The target was a prophage protein from Lactobacillaceae, or possibly one domain of it, and the binder was a nanobody of 121 residues. The site comprised the target's strand residues V20 to Q25, P73 to A75 and Q78, together with loop residues E18, K19, Y62 and N63. All structures and binding effects described here were predicted by computation, and none was measured experimentally.

Target sequence: MYVKKKVEVNQLNFLVSEKVTSFTQTVDDTNYNVQTDGLGHKIIPAGTVYPTNDAKAIGVTYNEVDVTEGKQPVAVIQEGWLLGQHLPVAPSADAIKAMTTIHFKDIADLSTGTSGGQTGG

Starting nanobody: EVQLVESGGGLVQAGGFLRLSCELRGSTLSNVYIAWFRQAPGKEREFVAGMDENEFYTEFVKGRFTISRDNAKSTVYLQMSSLKPEDTAIYFCARDKDNKFSFNPGDFDYWGRGTQVTVSS

Modelled complex:
Amino acid sequence: MYVKKKVEVNQLNFLVSEKVTSFTQTVDDTNYNVQTDGLGHKIIPAGTVYPTNDAKAIGVTYNEVDVTEGKQPVAVIQEGWLLGQHLPVAPSADAIKAMTTIHFKDIADLSTGTSGGQTGG
Amino acid sequence: EVQLVESGGGLVQAGGFLRLSCELRGSTLSNVYIAWFRQAPGKEREFVAGMDENEFYTEFVKGRFTISRDNAKSTVYLQMSSLKPEDTAIYFCARDKDNKFSFNPGDFDYWGRGTQVTVSS
């Protein structure tokens, strides 16, 4: 049976400017930042550094996505102005360096840099 | 009555350029999300690019296609460059009546008739 999924509009608190440029990518339940919600759904939150929070980073997810049933498309922001402290997992120093067209308005507050993130958080 | 009118398709050699236009009649572009889809023979419609205040692209057109709009003309453009034979398709513009971001053709209510793009080798 074919089931279509809609990407719902979310209020995004990490966008400094509403003008961002995003590219589609594929995610699934092997993503490092998968969260299980109260209904058992596997969710990748909006604002996830993609594909990993390190020097391989290419962008930040625009929308949350339910990957319970497997691979799903997601918009990945590659250009824009963001607040790194509002992301579910703070971007690492290596990720910030790799994402050259993403500008963090709060960059001074991110100078301590972190790699990895909170589990379950 | 809301209408979407595509134009600008045609036959072009590989490496060439085309600019597609999608005129929105019966409404303004204010707070409107317009998406371009394409459909090659024997294939499903697939997302190419979309726009509201943000720009969204499928990864396989990165660096080759640019979406833009002219609100005064109620027109959205798809500038296509470095065209390849695999870009050959009917290109459609579409709108969701609630202006929700989506990659899925089934989420769109208004469709243009399509414009043929043929890229010869």
């Amino acid at each position: 049976m074919y089931v279509k999924k809609k990407v719902e509009v979310n209020q995004l608190n990490f966008l400094v400017s509403e003008k961002v440029t995003s590219f589609t990518q594929t995610v699934d339940d092997t993503n490092y930042n998968v969260q299980t919600d109260g209904l058992g759904h596997k969710i990748i939150p909006a604002g996830t550094v993609y594909p990993t929070n390190d020097a391989k980073a290419i962008g930040v997810t625009y929308n949350e996505v339910d990957v319970t049933e497997g691979k799903q498309p997601v918009a990945v922001i590659q250009e824009g102005w963001l607040l790194g402290q509002h992301l579910p997992v703070a971007p690492s120093a290596d990720a910030i360096k790799a994402m050259t067209t993403i500008h963090f308005k709060d960059i001074a507050d991110l100078s301590t840099g972190t790699s990895g993130g909170q589990t379950g958080g | 009555e809301v209408q979407l009118v595509e134009s600008g398709g045609g036959l072009v050699q590989a490496g060439g350029f085309l600019r597609l236009s999608c005129e929105l009649r019966g409404s303004t572009l204010s707070n409107v999300y317009i998406a371009w889809f394409r459909q090659a023979p024997g294939k499903e419609r697939e997302f190419v690019a979309g726009m509201d205040e943000n720009e969204f692209y499928t990864e396989f057109v990165k660096g080759r296609f640019t979406i833009s709009r002219d609100n005064a003309k109620s027109t959205v453009y798809l500038q296509m460059s470095s065209l390849k034979p695999e870009d050959t398709a009917i290109y459609f513009c579409a709108r969701d009546k609630d202006n929700k971001f989506s990659f899925n053709p089934g989420d769109f209510d208004y469709w243009g008739r399509g414009t043929q793009v043929t890229v010869s080798s």

Residues are numbered sequentially along each chain, without an antibody numbering scheme. In the starting model, the binder's CDR2 ran alongside a target strand, with E55 and Y57 forming backbone hydrogen bonds to target V20, S22 and T24. From CDR3, F101 and F103 rested against the region around target A75. Each trial changed binder residues in the baseline, meaning the best design up to that point.

In the first trial, adding E53F in CDR2 and F103D in CDR3 was predicted to make binding far weaker, and the baseline was kept. No reliable pose emerged. E53F removed a like charge near target E18, but F103D put a carboxylate where a ring had covered target T24, P73, V74 and A75. Burying a charge on that largely nonpolar patch was a plausible cost, although the changes were not separated.

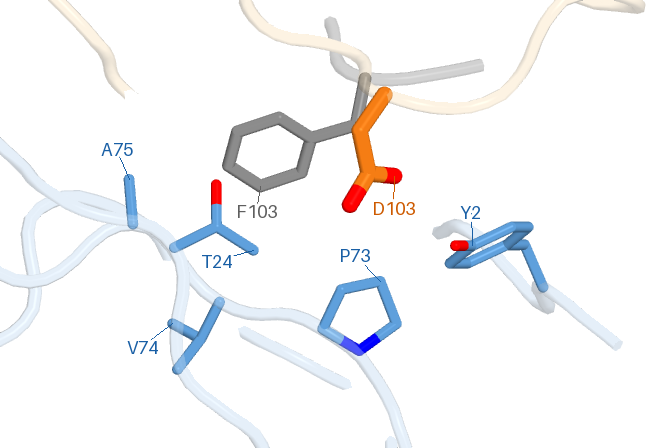
F103D near target T24, P73, V74 and A75, with the old side chain in gray, the new one in orange and target residues in blue. Here and below, any dashes link polar atoms that lie close in one sampled model; the discussion ignores those that don't recur across predictions.

Relative to the baseline, N54G and T58Q in CDR2 made the predicted interaction far stronger, and both were carried forward. N54 had hydrogen-bonded to target Y62 and the V20 backbone, whereas glycine only grazed target E18 to V20. Q58 reached target T24, which threonine had scarcely met. The binder's Y57 gained a backbone hydrogen bond to T24, while framework F47 lost contact with it. Glycine's flexibility and glutamine's reach may have let CDR2 settle along the strand, but neither could be credited alone.

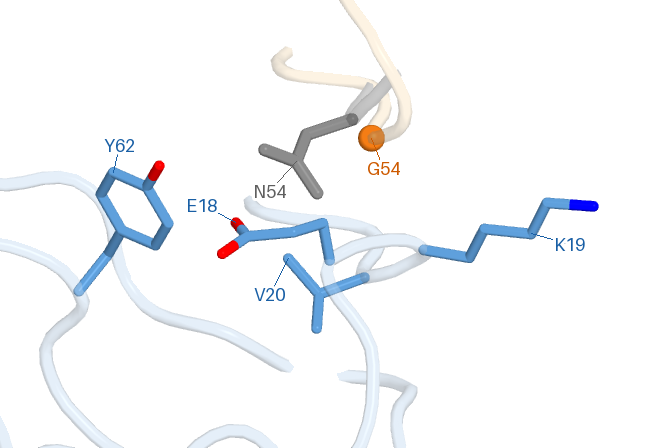
N54G beside target E18, K19, V20 and Y62.

Against this new baseline, Q58L with R95H in CDR3 lowered predicted affinity sharply, and the pair was dropped. The complex could not be modelled with confidence. Leucine removed the polar amide beside target T24, while R95 had made no steady target contact, so any effect there was probably indirect.

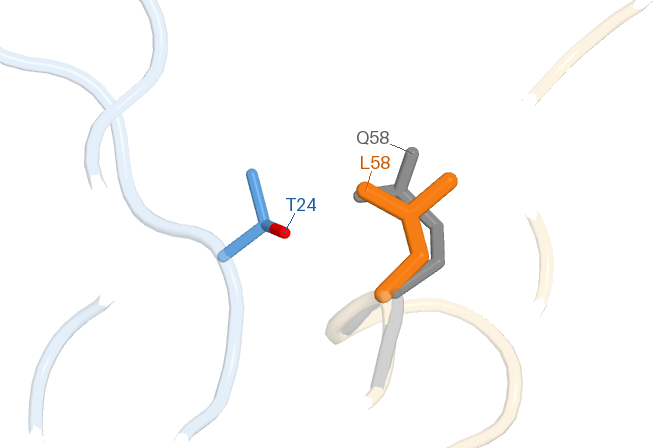
Q58L near target T24, laid onto the earlier design's pose.

When Q58L was instead combined with F103L, binding was expected to be far poorer, and neither was retained. F103L shrank the side chain covering target T24 and P73 to A75. With no dependable pose to inspect, the recurrence of Q58L cast suspicion on that change without proving it responsible.

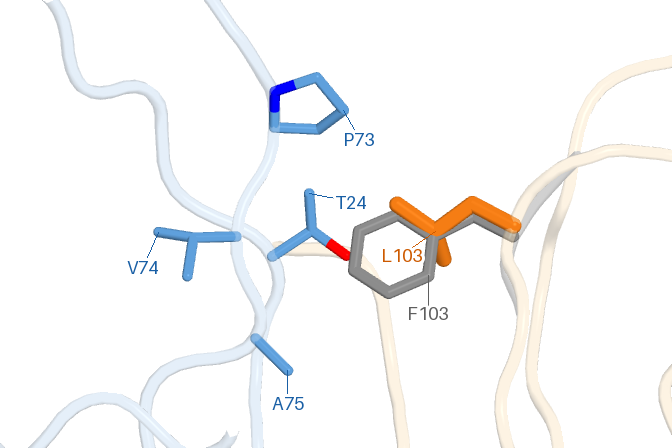
F103L near target T24, P73, V74 and A75, laid onto the earlier design's pose.

The pairing of I34V in CDR1 and D96N in CDR3 was a predicted gain for binding, and it entered the baseline. Neither position touched the target steadily before or after, so the contacts did not explain the result. A smaller side chain or the loss of a charge may have altered how the loops were supported.

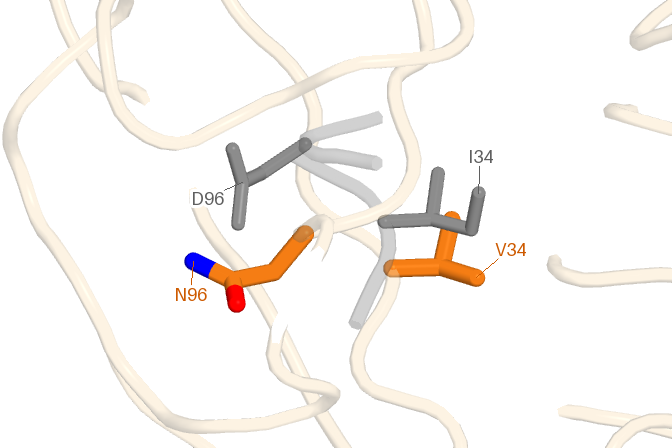
I34V and D96N, with no target residue close enough to be drawn.

Adding F56Y and Y57F, which moved a hydroxyl between neighbouring CDR2 rings, was predicted to weaken binding greatly, and the baseline stood. Position 56 still lay against target S22 and Y62, and position 57 kept its backbone bonds and its contact with target T21 and F23. The binder's E55 gained packing and a hydrogen bond with target T21, while F101 lost target N63. These modest shifts did not account for so large a decline.

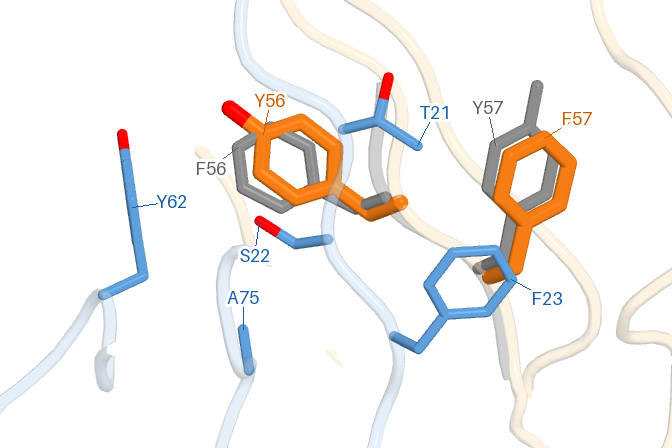
Y57F and F56Y among target T21, S22, F23, Y62 and A75.

Compared with the baseline, F56L and F101L made the modelled interaction weaker and were discarded. L56 left target Y62 and lay along S22 to T24 and A75, while L101 kept Y62 but lost N63 and A75. Contacts around target T24 rearranged, and the binder's framework K62 lost its hydrogen bond to target Q78. Flat aromatic rings may have fitted around the target's tyrosine better than branched leucines did.

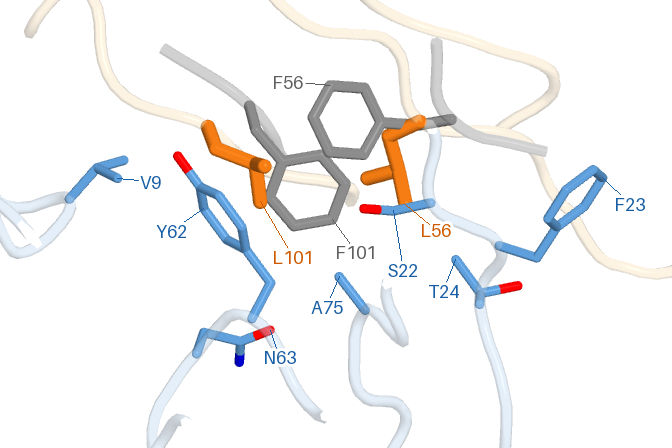
F56L and F101L among target V9, S22, F23, T24, Y62, N63 and A75.

Taking the same baseline, G54M and Q58T lowered predicted affinity steeply and were not adopted. G54, by then forming a backbone hydrogen bond with target E18, gave way to a methionine that touched target L15, E18, V20 and Y62 but lacked that bond. T58 only brushed the strand, and the binder's Y57 lost the backbone bond to target T24 that it had gained earlier. Extra packing here and elsewhere apparently did not compensate for poorer backbone pairing.

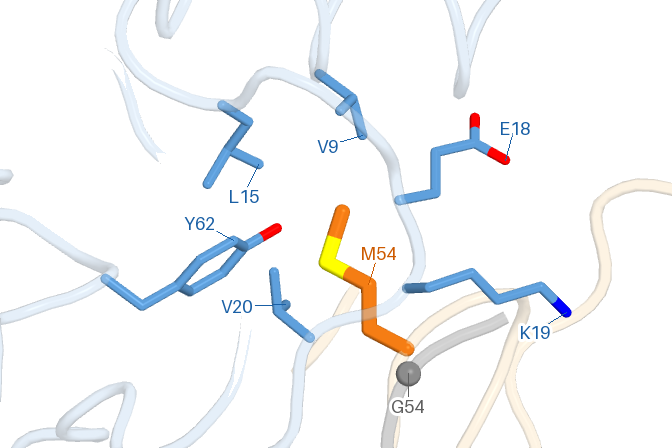
G54M among target V9, L15, E18, K19, V20 and Y62.

With Y57I and E59R in CDR2, binding was likely to be far poorer according to the model, and the baseline was unchanged. No trustworthy pose was obtained. Isoleucine removed the ring that had lain on target T21 and F23, and arginine reversed the charge of a residue hydrogen-bonded to target Q25. Either could have unsettled the association.

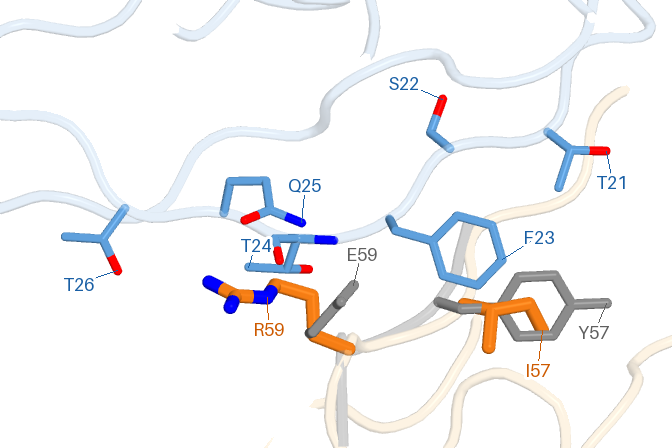
E59R and Y57I near target T21 to T26, laid onto the earlier design's pose.

The combination of Y57E and Q58Y was a large predicted loss for binding and was set aside. Its placement on the target was uncertain. Glutamate offered a charge in place of an aromatic surface beside target F23, and tyrosine may have been too bulky where glutamine had met target T24.

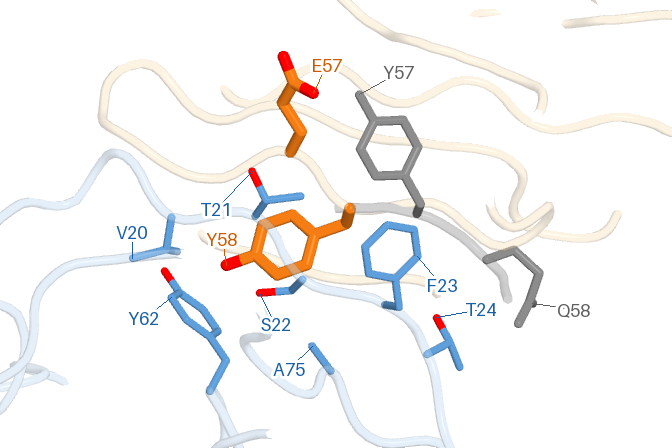
Y57E and Q58Y near target V20 to T24, Y62 and A75, laid onto the earlier design's pose.

Adding Y57N with K100P in CDR3 was expected to make binding much weaker, so the baseline remained. The model again gave no clear pose. Asparagine was probably too small and polar to cover target T21 and F23. K100 had only skimmed target K6 and N10, but proline could have distorted the loop next to the binder's F101.

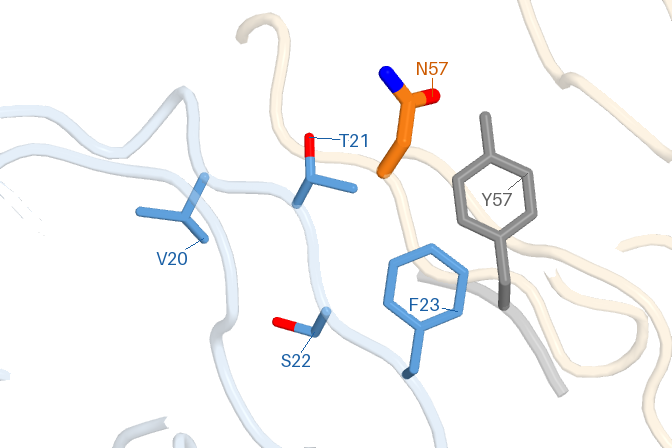
Y57N near target V20 to F23, laid onto the earlier design's pose.

Relative to the baseline, E53R and G54T made the computed interaction weaker, and both were rejected. R53 lay against target E18 as glutamate had, with no salt bridge evident despite the opposite charges. T54 hydrogen-bonded to the E18 backbone and touched target V20 and Y62, but glycine's backbone-to-backbone bond was gone. As with methionine, a side chain here may have hindered the loop's close approach.

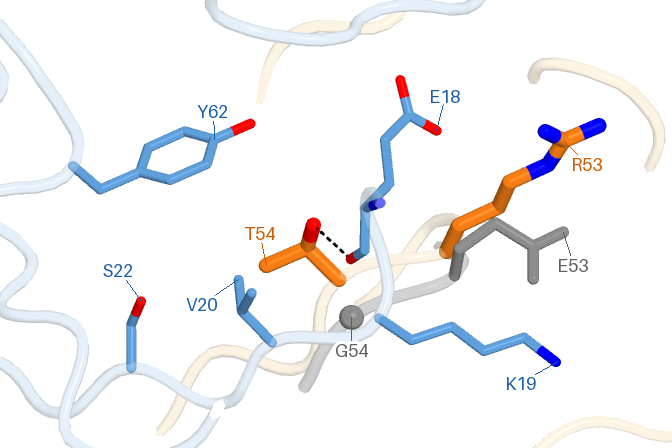
G54T and E53R among target E18, K19, V20, S22 and Y62.

Set against the baseline, G54A and F101K reduced predicted affinity severely and were not kept. Alanine touched target V20 but also lost the backbone bond to target E18. K101, like leucine before it, retained target Y62 while giving up N63 and A75, although the binder's F56 picked up A75. A flexible, charged chain seemed a poor substitute for the ring, but its share of the loss was unresolved.

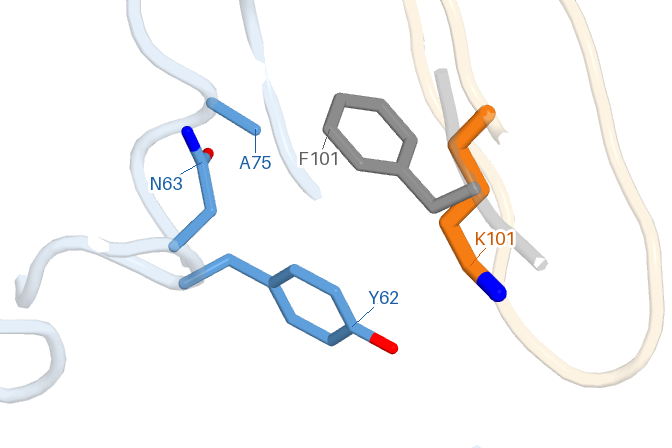
F101K beside target Y62, N63 and A75.

When N99G and F103L were made in CDR3, binding was predicted to be better, and this design became the baseline. Position 99 had no steady target contact in either form. L103 gave up target T24 but preserved the nonpolar contact with target P73, V74 and A75, and glycine may have helped the loop accommodate it. An aromatic ring was thus dispensable in this setting, which strengthened the suspicion that Q58L had undermined the earlier F103L variant.

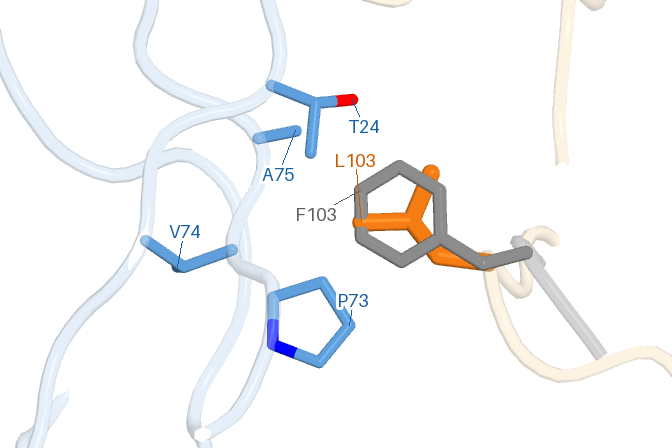
F103L beside target T24, P73, V74 and A75.

Together, E55Q and E59H in CDR2 were a major predicted loss for binding, and the baseline was retained. No pose was well supported. E55 had bonded to target V20 and S22 through its backbone, which glutamine could in principle also do, and E59 had hydrogen-bonded to target Q25. Both changes removed a negative charge, but the contacts did not establish a cause.

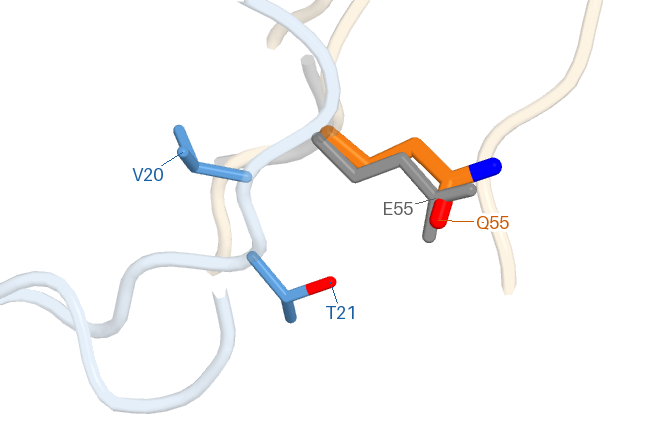
E55Q near target V20 and T21, laid onto the earlier design's pose.

Adding E55Y and Q58L was predicted to leave binding far weaker, and neither was taken up. The binder could not be placed reliably. Tyrosine brought bulk to the backbone pairing at target V20 and S22, while leucine again removed the amide beside target T24. Every variant carrying Q58L had fared this way, though always alongside another change.

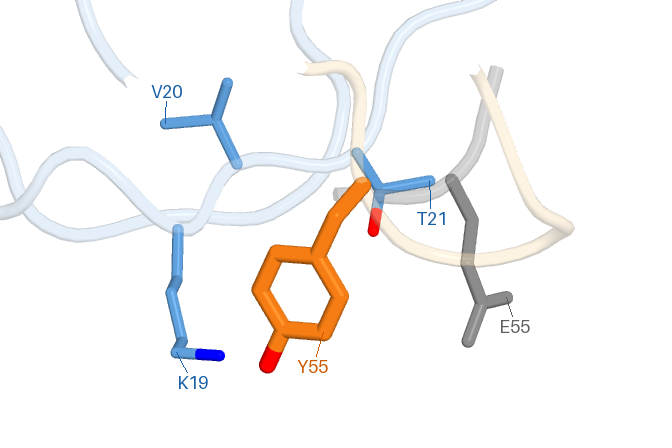
E55Y near target K19, V20 and T21.

Compared with the baseline, G54D and Y57W made the predicted interaction much weaker and were abandoned. In the absence of a credible pose, the reasons could only be inferred. Aspartate added a side chain and a like charge near target E18, and tryptophan may have been too large to lie on target T21 and F23 as tyrosine had.

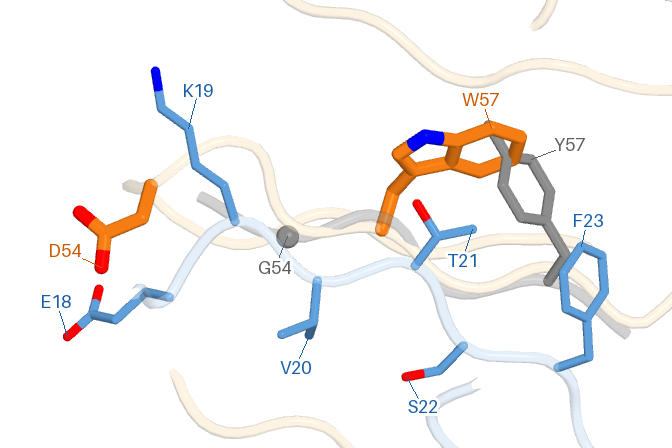
Y57W and G54D near target E18 to F23, laid onto the earlier design's pose.

The best design overall therefore carried I34V, N54G, T58Q, D96N, N99G and F103L. It was predicted to bind far better than the starting nanobody, and its interface was modelled with confidence.

Final nanobody: EVQLVESGGGLVQAGGFLRLSCELRGSTLSNVYVAWFRQAPGKEREFVAGMDEGEFYQEFVKGRFTISRDNAKSTVYLQMSSLKPEDTAIYFCARNKDGKFSLNPGDFDYWGRGTQVTVSS

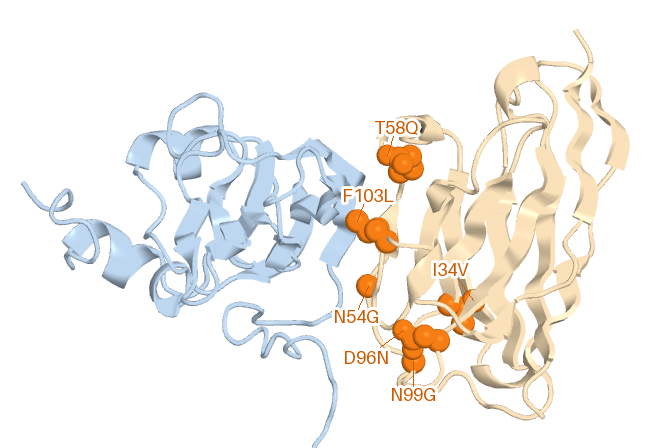
The whole final complex, with the target in pale blue, the binder in pale orange and side chains that differ from the start as orange spheres.

Taken together, the predictions favored a binder whose CDR2 backbone paired with the target from E18 to T24. On the binder, this went with glycine at 54, glutamate at 55, tyrosine at 57 over target T21 and F23, and glutamine at 58 against target T24. E59 and K62 supplied hydrogen bonds to target Q25 and Q78. Phenylalanines at binder positions 56 and 101 were preferred around target Y62, and a nonpolar residue at 103, leucine in the best design, suited target P73 to A75.

The predictions argued against side chains at binder position 54, replacement of Y57, leucine at 58, loss of the glutamates at 55 and 59, and charged residues at 101 or 103. Because all changes were made in pairs, these preferences remained inferences, best supported where several variants agreed, as at positions 54, 57 and 58.